# Nanobody design against a Flavobacteriaceae histidine kinase

The target is a histidine kinase from Flavobacteriaceae, possibly a single domain of it.

Target sequence: MENNHTTLSRPRKIEKLHWHIQHWKSDLQFLEDEIIFVEQLLNSNIFESNKSGMSDKLEDYLTRLATFNDRKTKVRLLISKHENQLGTVMESTNDNVITDFHHRHDDLELEVLDCTDNFKSLKAEIFNFVSGILKNRKSNTD

Starting nanobody, numbered sequentially rather than by an antibody scheme: DVQLVESGGGLVQPGGSLRLSCAASESISNILQMAWYRQGPGEQRELVAVITKRGREVYADSVKGRFTISRDNAKNMVYLLMSNLRPEDTAVYYCNRNASYPWGQGTQVTVSS

This is the structural model for those sequences.
């Protein structure tokens, strides 16, 4: 009895790696779009009447977003380089080349996950900050 | 909105220095952060340095210890002093508030022997 799962061809294995790479690119594009939105929000005139310690927090968030955006760009570059190396793996008969690529793939997958999780945390912190400001503005209009 | 014009680029030898300038059309004293970015040949635009309204400076790892960002609110200027330049610093350099704002034409820096 033939087991097709245990005899997967190299094209199917490579297609799986390509699929992961495409999803990582999509995840980082979504992050980029969210960073742009959050930057626009933090620069909006909602905060113009808050000149005290709120200004310090606002500057901190904008700086952390800029630093994070730079990290995201570096991870995007790593994904692009990894995708370009996939062609070498497709043409190789050397098991060491294939094994090394899979190790880099696993390492990069963890890097992408850490990147997206760190942004989720920063976004949640910023959202809580903005929500607090909007709540206080409603209280002051009584 | 605030117009930002980059200048001061040029051809420089490895190990050399160059100061870039960013002239703003309006007061920058209340702008929460100003930044320099760069884009090398065939590469994505990347952050180089940030300076906040309160004067906090943040640098990309690749330029730490070699580049200094500063702002002069009285002149509506932001500067990037680049020292110990390397061929990999070759790029078009851009000044902006945040990546969500429109980009200017930039200024070309070429580091070549």

All structures and binding outcomes here come from computer prediction, not from measurement.

## The CDR loops and the target's helices

Step 1 combines Leu32Phe in CDR1 with Ala99Val in CDR3. The binder's Leu32 rests against the target's Leu58, Glu59 and Leu62, while Ala99 only grazes the target's Glu39 and Asn69. Are these replacements likely to reinforce the interaction?

Prediction: No, they likely undermine it severely. The variant has no reliable bound structure. Both side chains grow and may crowd the interface, but neither can be singled out. The starting design remains the baseline.

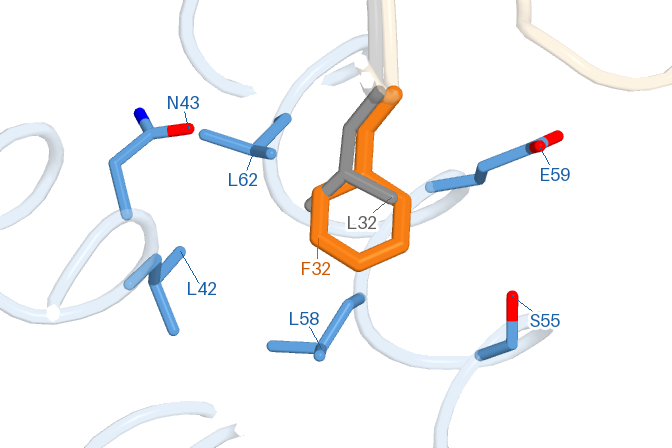
Leu32Phe near the target's Leu58, Glu59 and Leu62, with the old side chain gray, the new one orange and target residues blue. Throughout, dashed lines are the polar contacts of just the one model drawn; only those that persist from model to model count as bonds in the text.

Step 2 is Arg54Phe in CDR2. The binder's arginine lies against the target's Asp56 and Glu59, forming a salt bridge with the first and a hydrogen bond from its own backbone to the second. Does binding rise?

Prediction: No, it falls sharply. No dependable pose emerges, and the replacement is dropped. A rigid, nonpolar ring probably suits this acidic patch poorly.

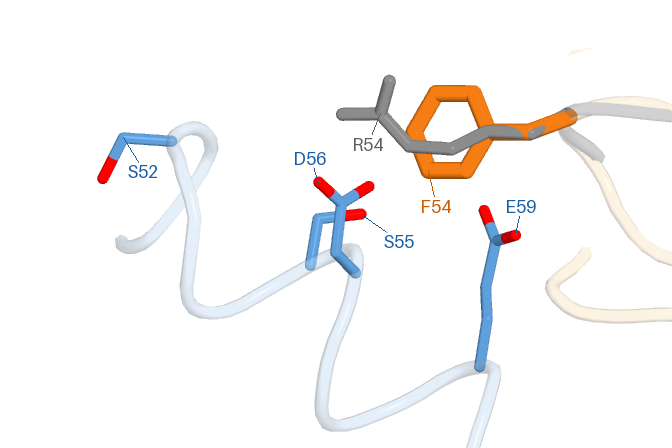
Arg54Phe laid onto the earlier design's pose, near the target's Asp56 and Glu59.

Step 3 is Thr52Arg, also in CDR2, where the binder's threonine hydrogen-bonds to the target's Glu59. Does this undermine what the baseline does well?

Prediction: Yes, it undermines it badly. The variant cannot be placed on the target with confidence, so Thr52 stays. Arginine complements glutamate in charge, but may be too long for a spot served by a short hydroxyl side chain.

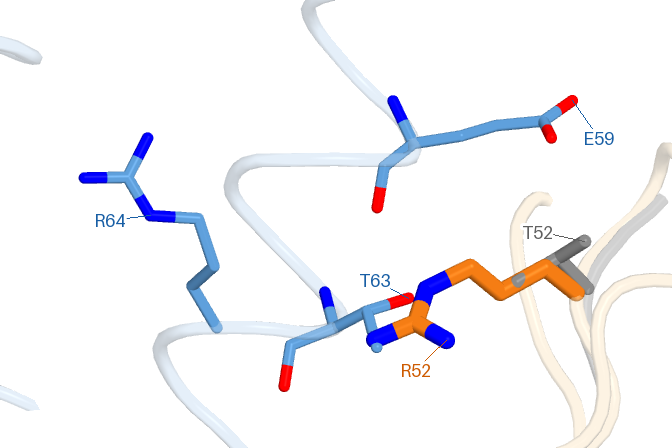
Thr52Arg laid onto the earlier design's pose, near the target's Glu59, Thr63 and Arg64.

Step 4 is Leu32Lys, replacing the binder leucine that touches the target's Leu58, Glu59 and Leu62. How would it change engagement with the target?

Prediction: It strengthens engagement. Lys32 still leans on Leu58 and Leu62 and adds a salt bridge to the target's Glu48. Lysine probably works because its hydrocarbon stem covers the leucines while its charged tip reaches polar partners. Elsewhere, the binder's Glu46 gains a salt bridge to the target's Lys74, while the binder's Gln33 and Asn98 lose hydrogen bonds. Lys32 joins the baseline.

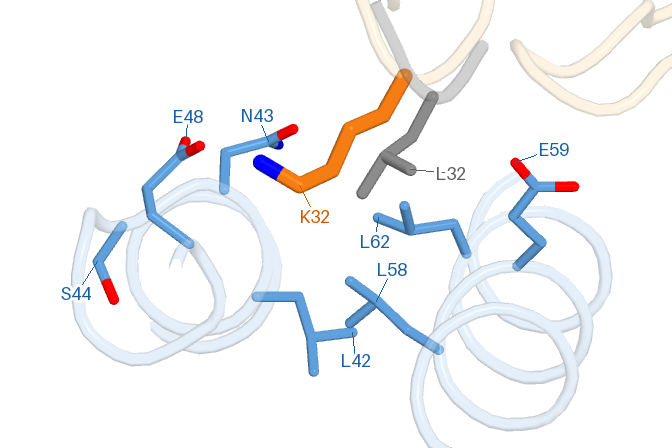
Leu32Lys among the target's Glu48, Leu58 and Leu62.

Step 5 is Arg54Lys. The binder's arginine now touches the target's Ser55 as well as holding Asp56 and Glu59. Is the variant's binding stronger or weaker?

Prediction: Weaker. Lysine preserves the Asp56 salt bridge and the backbone bond to Glu59, but no longer touches Ser55. That small difference does not clearly explain the decline. Arg54 stays.

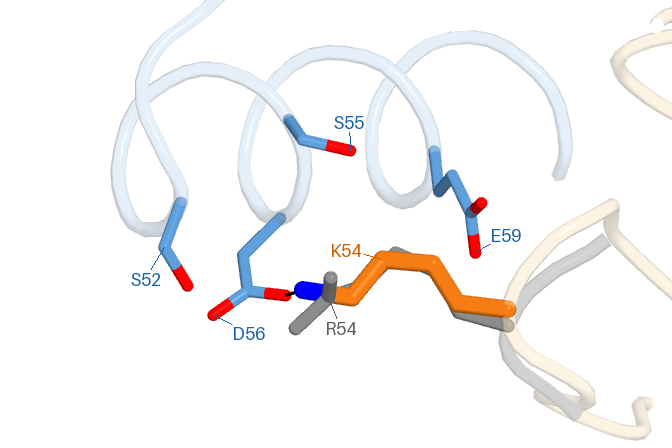
Arg54Lys beside the target's Ser55, Asp56 and Glu59.

Step 6 is Asn98Gly in CDR3, where the binder's asparagine sits against the target's Glu39. Is the interaction likely to be reinforced?

Prediction: Yes, likely reinforced. Glycine hardly meets Glu39, but the binder's Gln33 gains hydrogen bonds to the target's Leu62 backbone and to both the backbone and side chain of Thr63. Removing a side chain may let the loops settle more closely. Gly98 is carried forward.

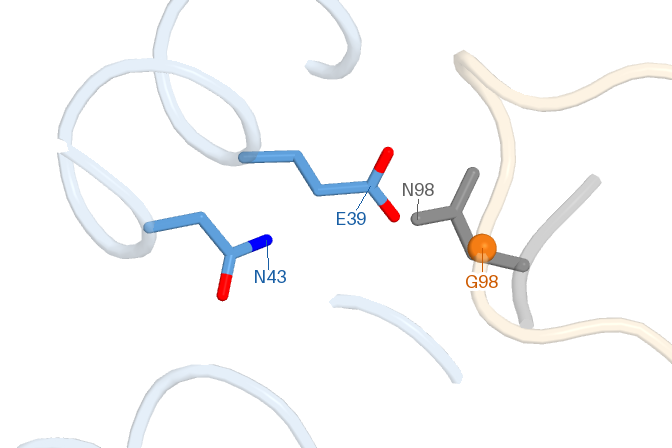
Asn98Gly near the target's Glu39 and Asn43.

## Around the target's Leu62 and Thr63

Step 7 pairs Gln33Leu in CDR1 with Val50Pro in CDR2. The binder's Gln33 touches the target's Leu62 and makes the hydrogen bonds just described, while Val50 only brushes Thr63. Does binding rise?

Prediction: Yes, it rises. Leu33 gives up those bonds and nestles against Leu62 and Thr63, while Pro50 remains at the fringe. The binder's Lys32 now touches the target's Asn43 and hydrogen-bonds to the backbones of Asn43 and Ser44. Better nonpolar fit or a stiffer CDR2 could be responsible, but the two replacements cannot be separated. Both enter the baseline.

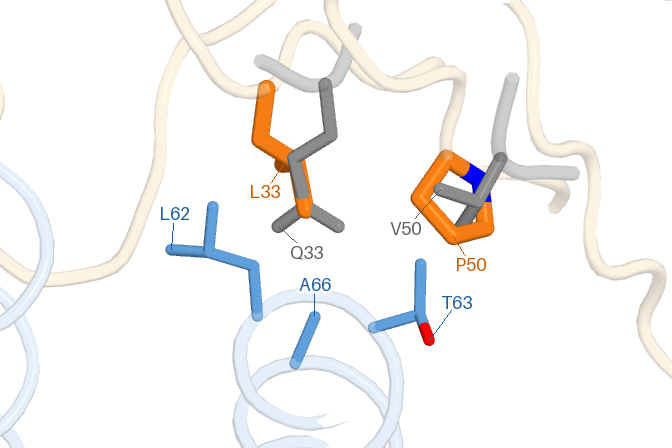
Gln33Leu and Val50Pro near the target's Leu62, Thr63 and Ala66.

Step 8 is Leu33Tyr, exchanging the binder leucine that lies on the target's Leu62 and Thr63. Does it undermine the baseline's hold?

Prediction: Yes, it undermines it greatly. Tyrosine keeps both contacts and reaches the target's Ala66, while the binder's Lys32 loses its hold on Asn43 and Ser44. The ring may fit this surface poorly despite touching more of it. Leu33 stays.

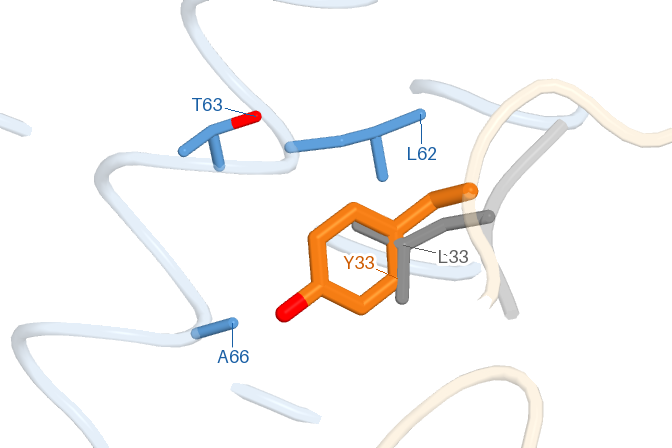
Leu33Tyr against the target's Leu62, Thr63 and Ala66.

## CDR2 and the acidic patch

Step 9 is Arg54Ser. In this baseline, the binder's arginine hydrogen-bonds to the target's Ser52 backbone in addition to its contacts with Ser55, Asp56 and Glu59. How would the replacement change engagement?

Prediction: It leaves engagement about unchanged. Serine loses the salt bridge, but keeps the backbone bond to Glu59 and adds a side-chain bond to it, which may compensate. The binder's Lys32 again lets go of the target's Asn43 and Ser44, so that loss alone need not be costly. The baseline keeps Arg54.

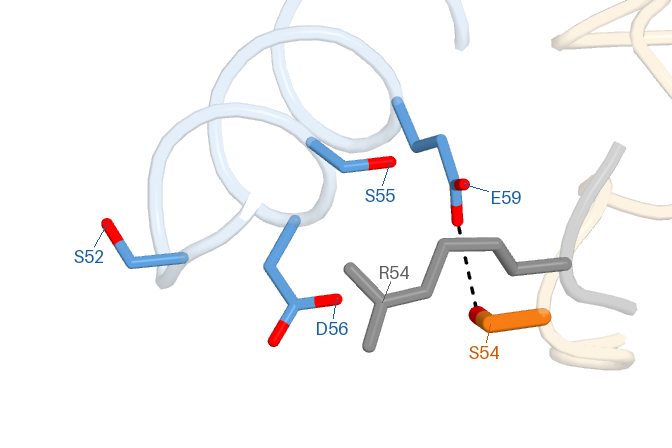
Arg54Ser near the target's Ser52, Asp56 and Glu59.

Step 10 tries Arg54Lys on the present baseline, replacing that same arginine and its contacts with the target's Ser52, Ser55, Asp56 and Glu59. Is binding stronger or weaker?

Prediction: Neither; about equal. Lysine holds Asp56 and Glu59 but releases both serines. The same replacement was unfavorable in step 5, so its effect appears to depend on the rest of the binder. Arg54 is retained.

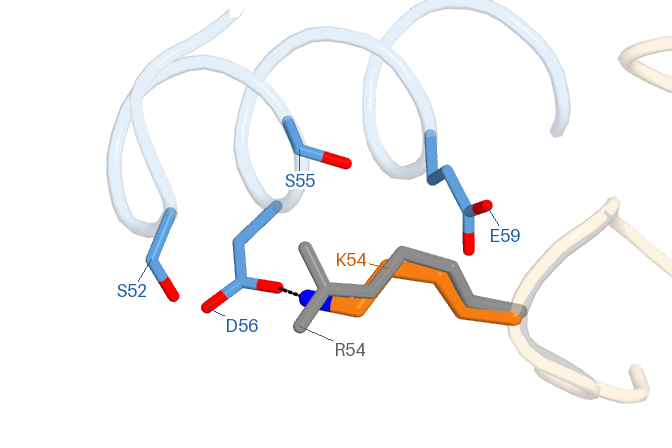
Arg54Lys near the target's Ser52, Ser55, Asp56 and Glu59.

Step 11 is Lys53Gly. The binder's Lys53 hydrogen-bonds to the target's Glu59 through its own backbone. Is the replacement likely to reinforce the interaction?

Prediction: No, it likely leaves it as is. Glycine makes the same bond, which suggests that the side chain matters little. The binder's Lys32 trades the target's Asn43 and Ser44 for contact with Glu59. The baseline is unchanged.

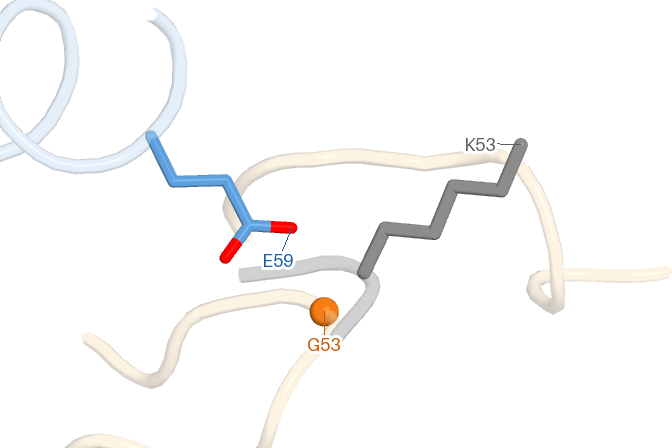
Lys53Gly beside the target's Glu59.

Step 12 is Thr52His. The binder's threonine both touches and hydrogen-bonds to the target's Glu59. Does binding rise?

Prediction: No, it falls. Histidine bonds to the target's Glu59 backbone and to Thr63, and the binder's Arg54 gains a salt bridge to Glu59. However, binder residues 53 and 54 both lose their backbone bonds to that glutamate. Together with the arginine of step 3, this suggests that larger side chains disturb the loop's fit around Glu59. Thr52 stays.

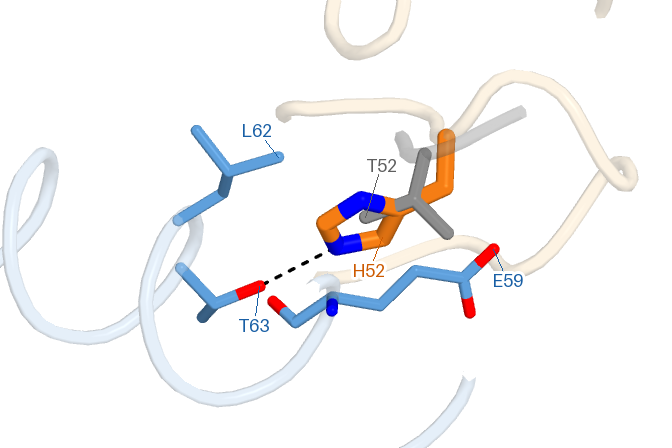
Thr52His near the target's Glu59 and Thr63.

## The surface from Leu62 to Ala66

Step 13 is Leu33Asp, placing a charge where the binder's leucine covers the target's Leu62 and Thr63. Does it undermine what the baseline does well?

Prediction: Yes, it undermines it severely. Aspartate touches Leu62 and hydrogen-bonds to Thr63's backbone and side chain, while the binder's Lys32 loses Asn43 and Ser44. The new bonds probably cannot repay the cost of putting a negative charge against a leucine on an already acidic face. The replacement is discarded.

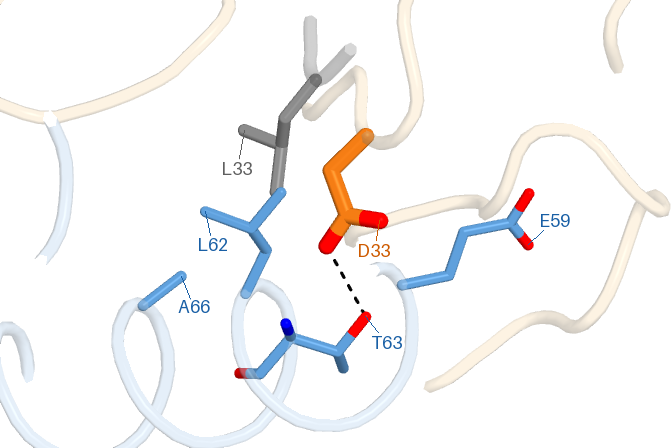
Leu33Asp near the target's Glu59, Leu62 and Thr63.

Step 14 is Leu33Trp, at the same binder leucine on the target's Leu62 and Thr63. How would it change engagement?

Prediction: It weakens engagement. Tryptophan keeps both contacts, reaches the target's Ala66 and hydrogen-bonds to Thr63, while the binder's Lys32 again loses Asn43 and Ser44. Aromatic rings seem to fit less well than leucine, though size cannot be the whole reason, since tryptophan costs less than the smaller tyrosine. Leu33 remains.

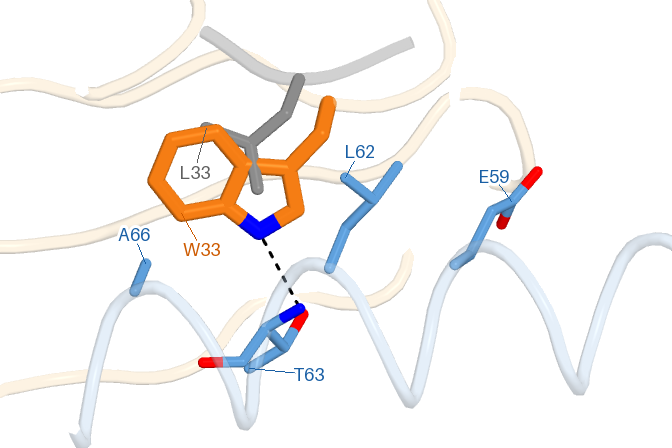
Leu33Trp against the target's Leu62, Thr63 and Ala66.

Step 15 is Pro50His, where the binder's proline makes only glancing contact with the target's Thr63. Is the variant's binding stronger or weaker?

Prediction: Weaker. Histidine presses on Thr63, and the binder's Lys32 parts from the target's Asn43 and Ser44. Added bulk or the loss of proline's rigidity may shift the loops, but the contacts do not settle the cause. Pro50 is kept.

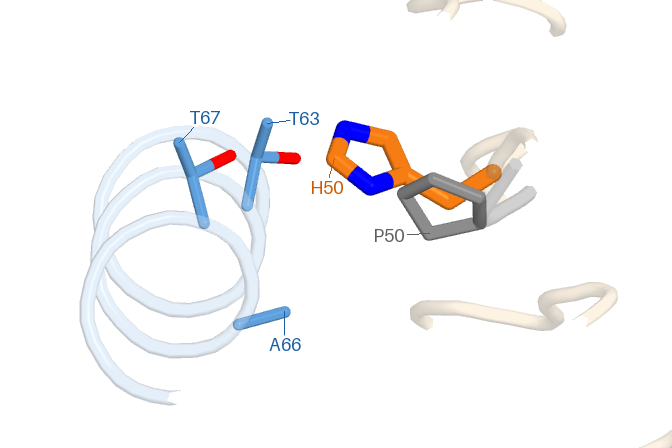
Pro50His near the target's Thr63, Ala66 and Thr67.

## CDR3 and the target's Glu39

Step 16 is Ala99Tyr. The backbone of the binder's Ala99 now hydrogen-bonds to the target's Glu39. Is the replacement likely to reinforce the interaction?

Prediction: No, it likely undermines it. Tyrosine keeps that bond and adds contact with the target's Ile35 and Asn69, while the binder's Ser100 gains contact with Ile36. These gains leave the decline unexplained, although a large ring may strain the short loop. Ala99 stays.

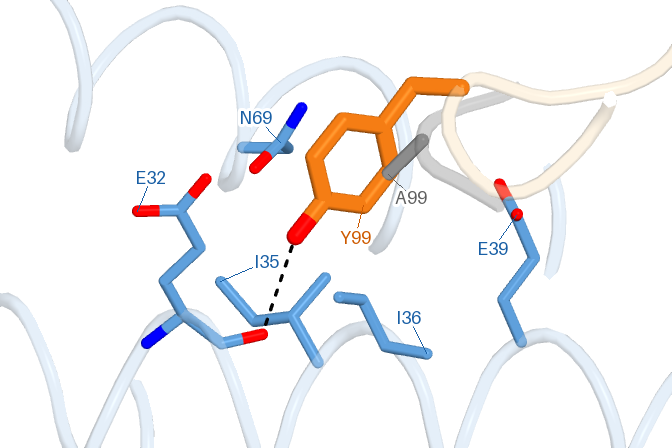
Ala99Tyr among the target's Ile35, Ile36, Glu39 and Asn69.

Step 17 is Gly98Ser, at the binder glycine that scarcely reaches the target's Glu39. Does binding rise?

Prediction: No, it stays flat. Serine hydrogen-bonds to Glu39, but the binder's Ala99 and Ser100 lose their backbone bonds to it, so the gain and losses may cancel. Gly98 is retained.

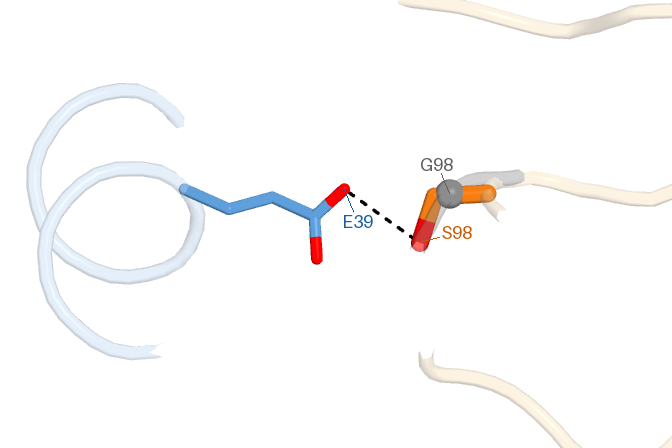
Gly98Ser beside the target's Glu39.

## The whole interface

The best design is the baseline set in step 7, carrying Leu32Lys, Gln33Leu, Val50Pro and Asn98Gly. Its interface is modelled with confidence, and its predicted binding is far better than that of the starting nanobody.

Final sequence: DVQLVESGGGLVQPGGSLRLSCAASESISNIKLMAWYRQGPGEQRELVAPITKRGREVYADSVKGRFTISRDNAKNMVYLLMSNLRPEDTAVYYCNRGASYPWGQGTQVTVSS

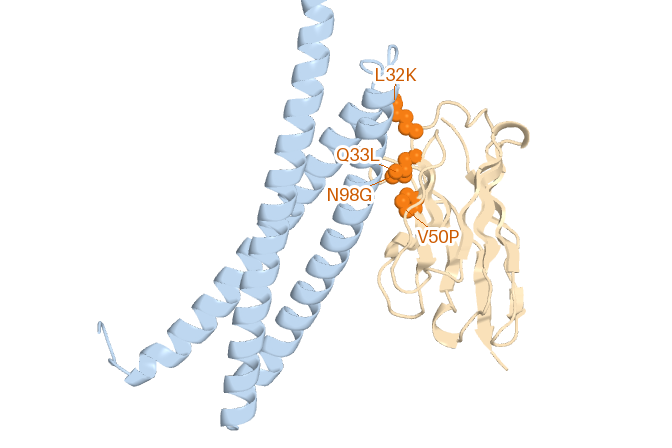
The final complex, with the target pale blue, the binder pale orange and the side chains that differ from the start shown as orange spheres.

The predictions favor a binder that meets the target's acidic residues with polar groups and covers its exposed leucines without much bulk. In CDR1, they favor lysine at 32, with its stem on the target's Leu58 and Leu62 and hydrogen bonds to the backbones of Asn43 and Ser44. At 33, leucine on the target's Leu62 and Thr63 is preferred to aspartate, tyrosine or tryptophan.

In CDR2, the target's Glu59 is held by the binder's small, polar Thr52 and the backbones of residues 53 and 54. Arg54 pairs with the target's Asp56, although serine or lysine does about as well in the final design. Proline is preferred to histidine at 50. The binder's Arg56 pairs with the target's Asp60, and its Val58 rests on Thr63. In the framework, Leu47 meets the target's Ala66 and Asp70, and Gln44 meets Leu77. These last four binder positions were never varied, so their preferences are unknown.

In CDR3, the predictions favor glycine or serine at 98 and alanine at 99, with Ala99 and Ser100 hydrogen-bonding to the target's Glu39 in the final design. They argue against larger side chains at 52, a negative charge at 33, and the aromatic rings tried at 33, 50, 54 and 99, even where a ring adds contacts.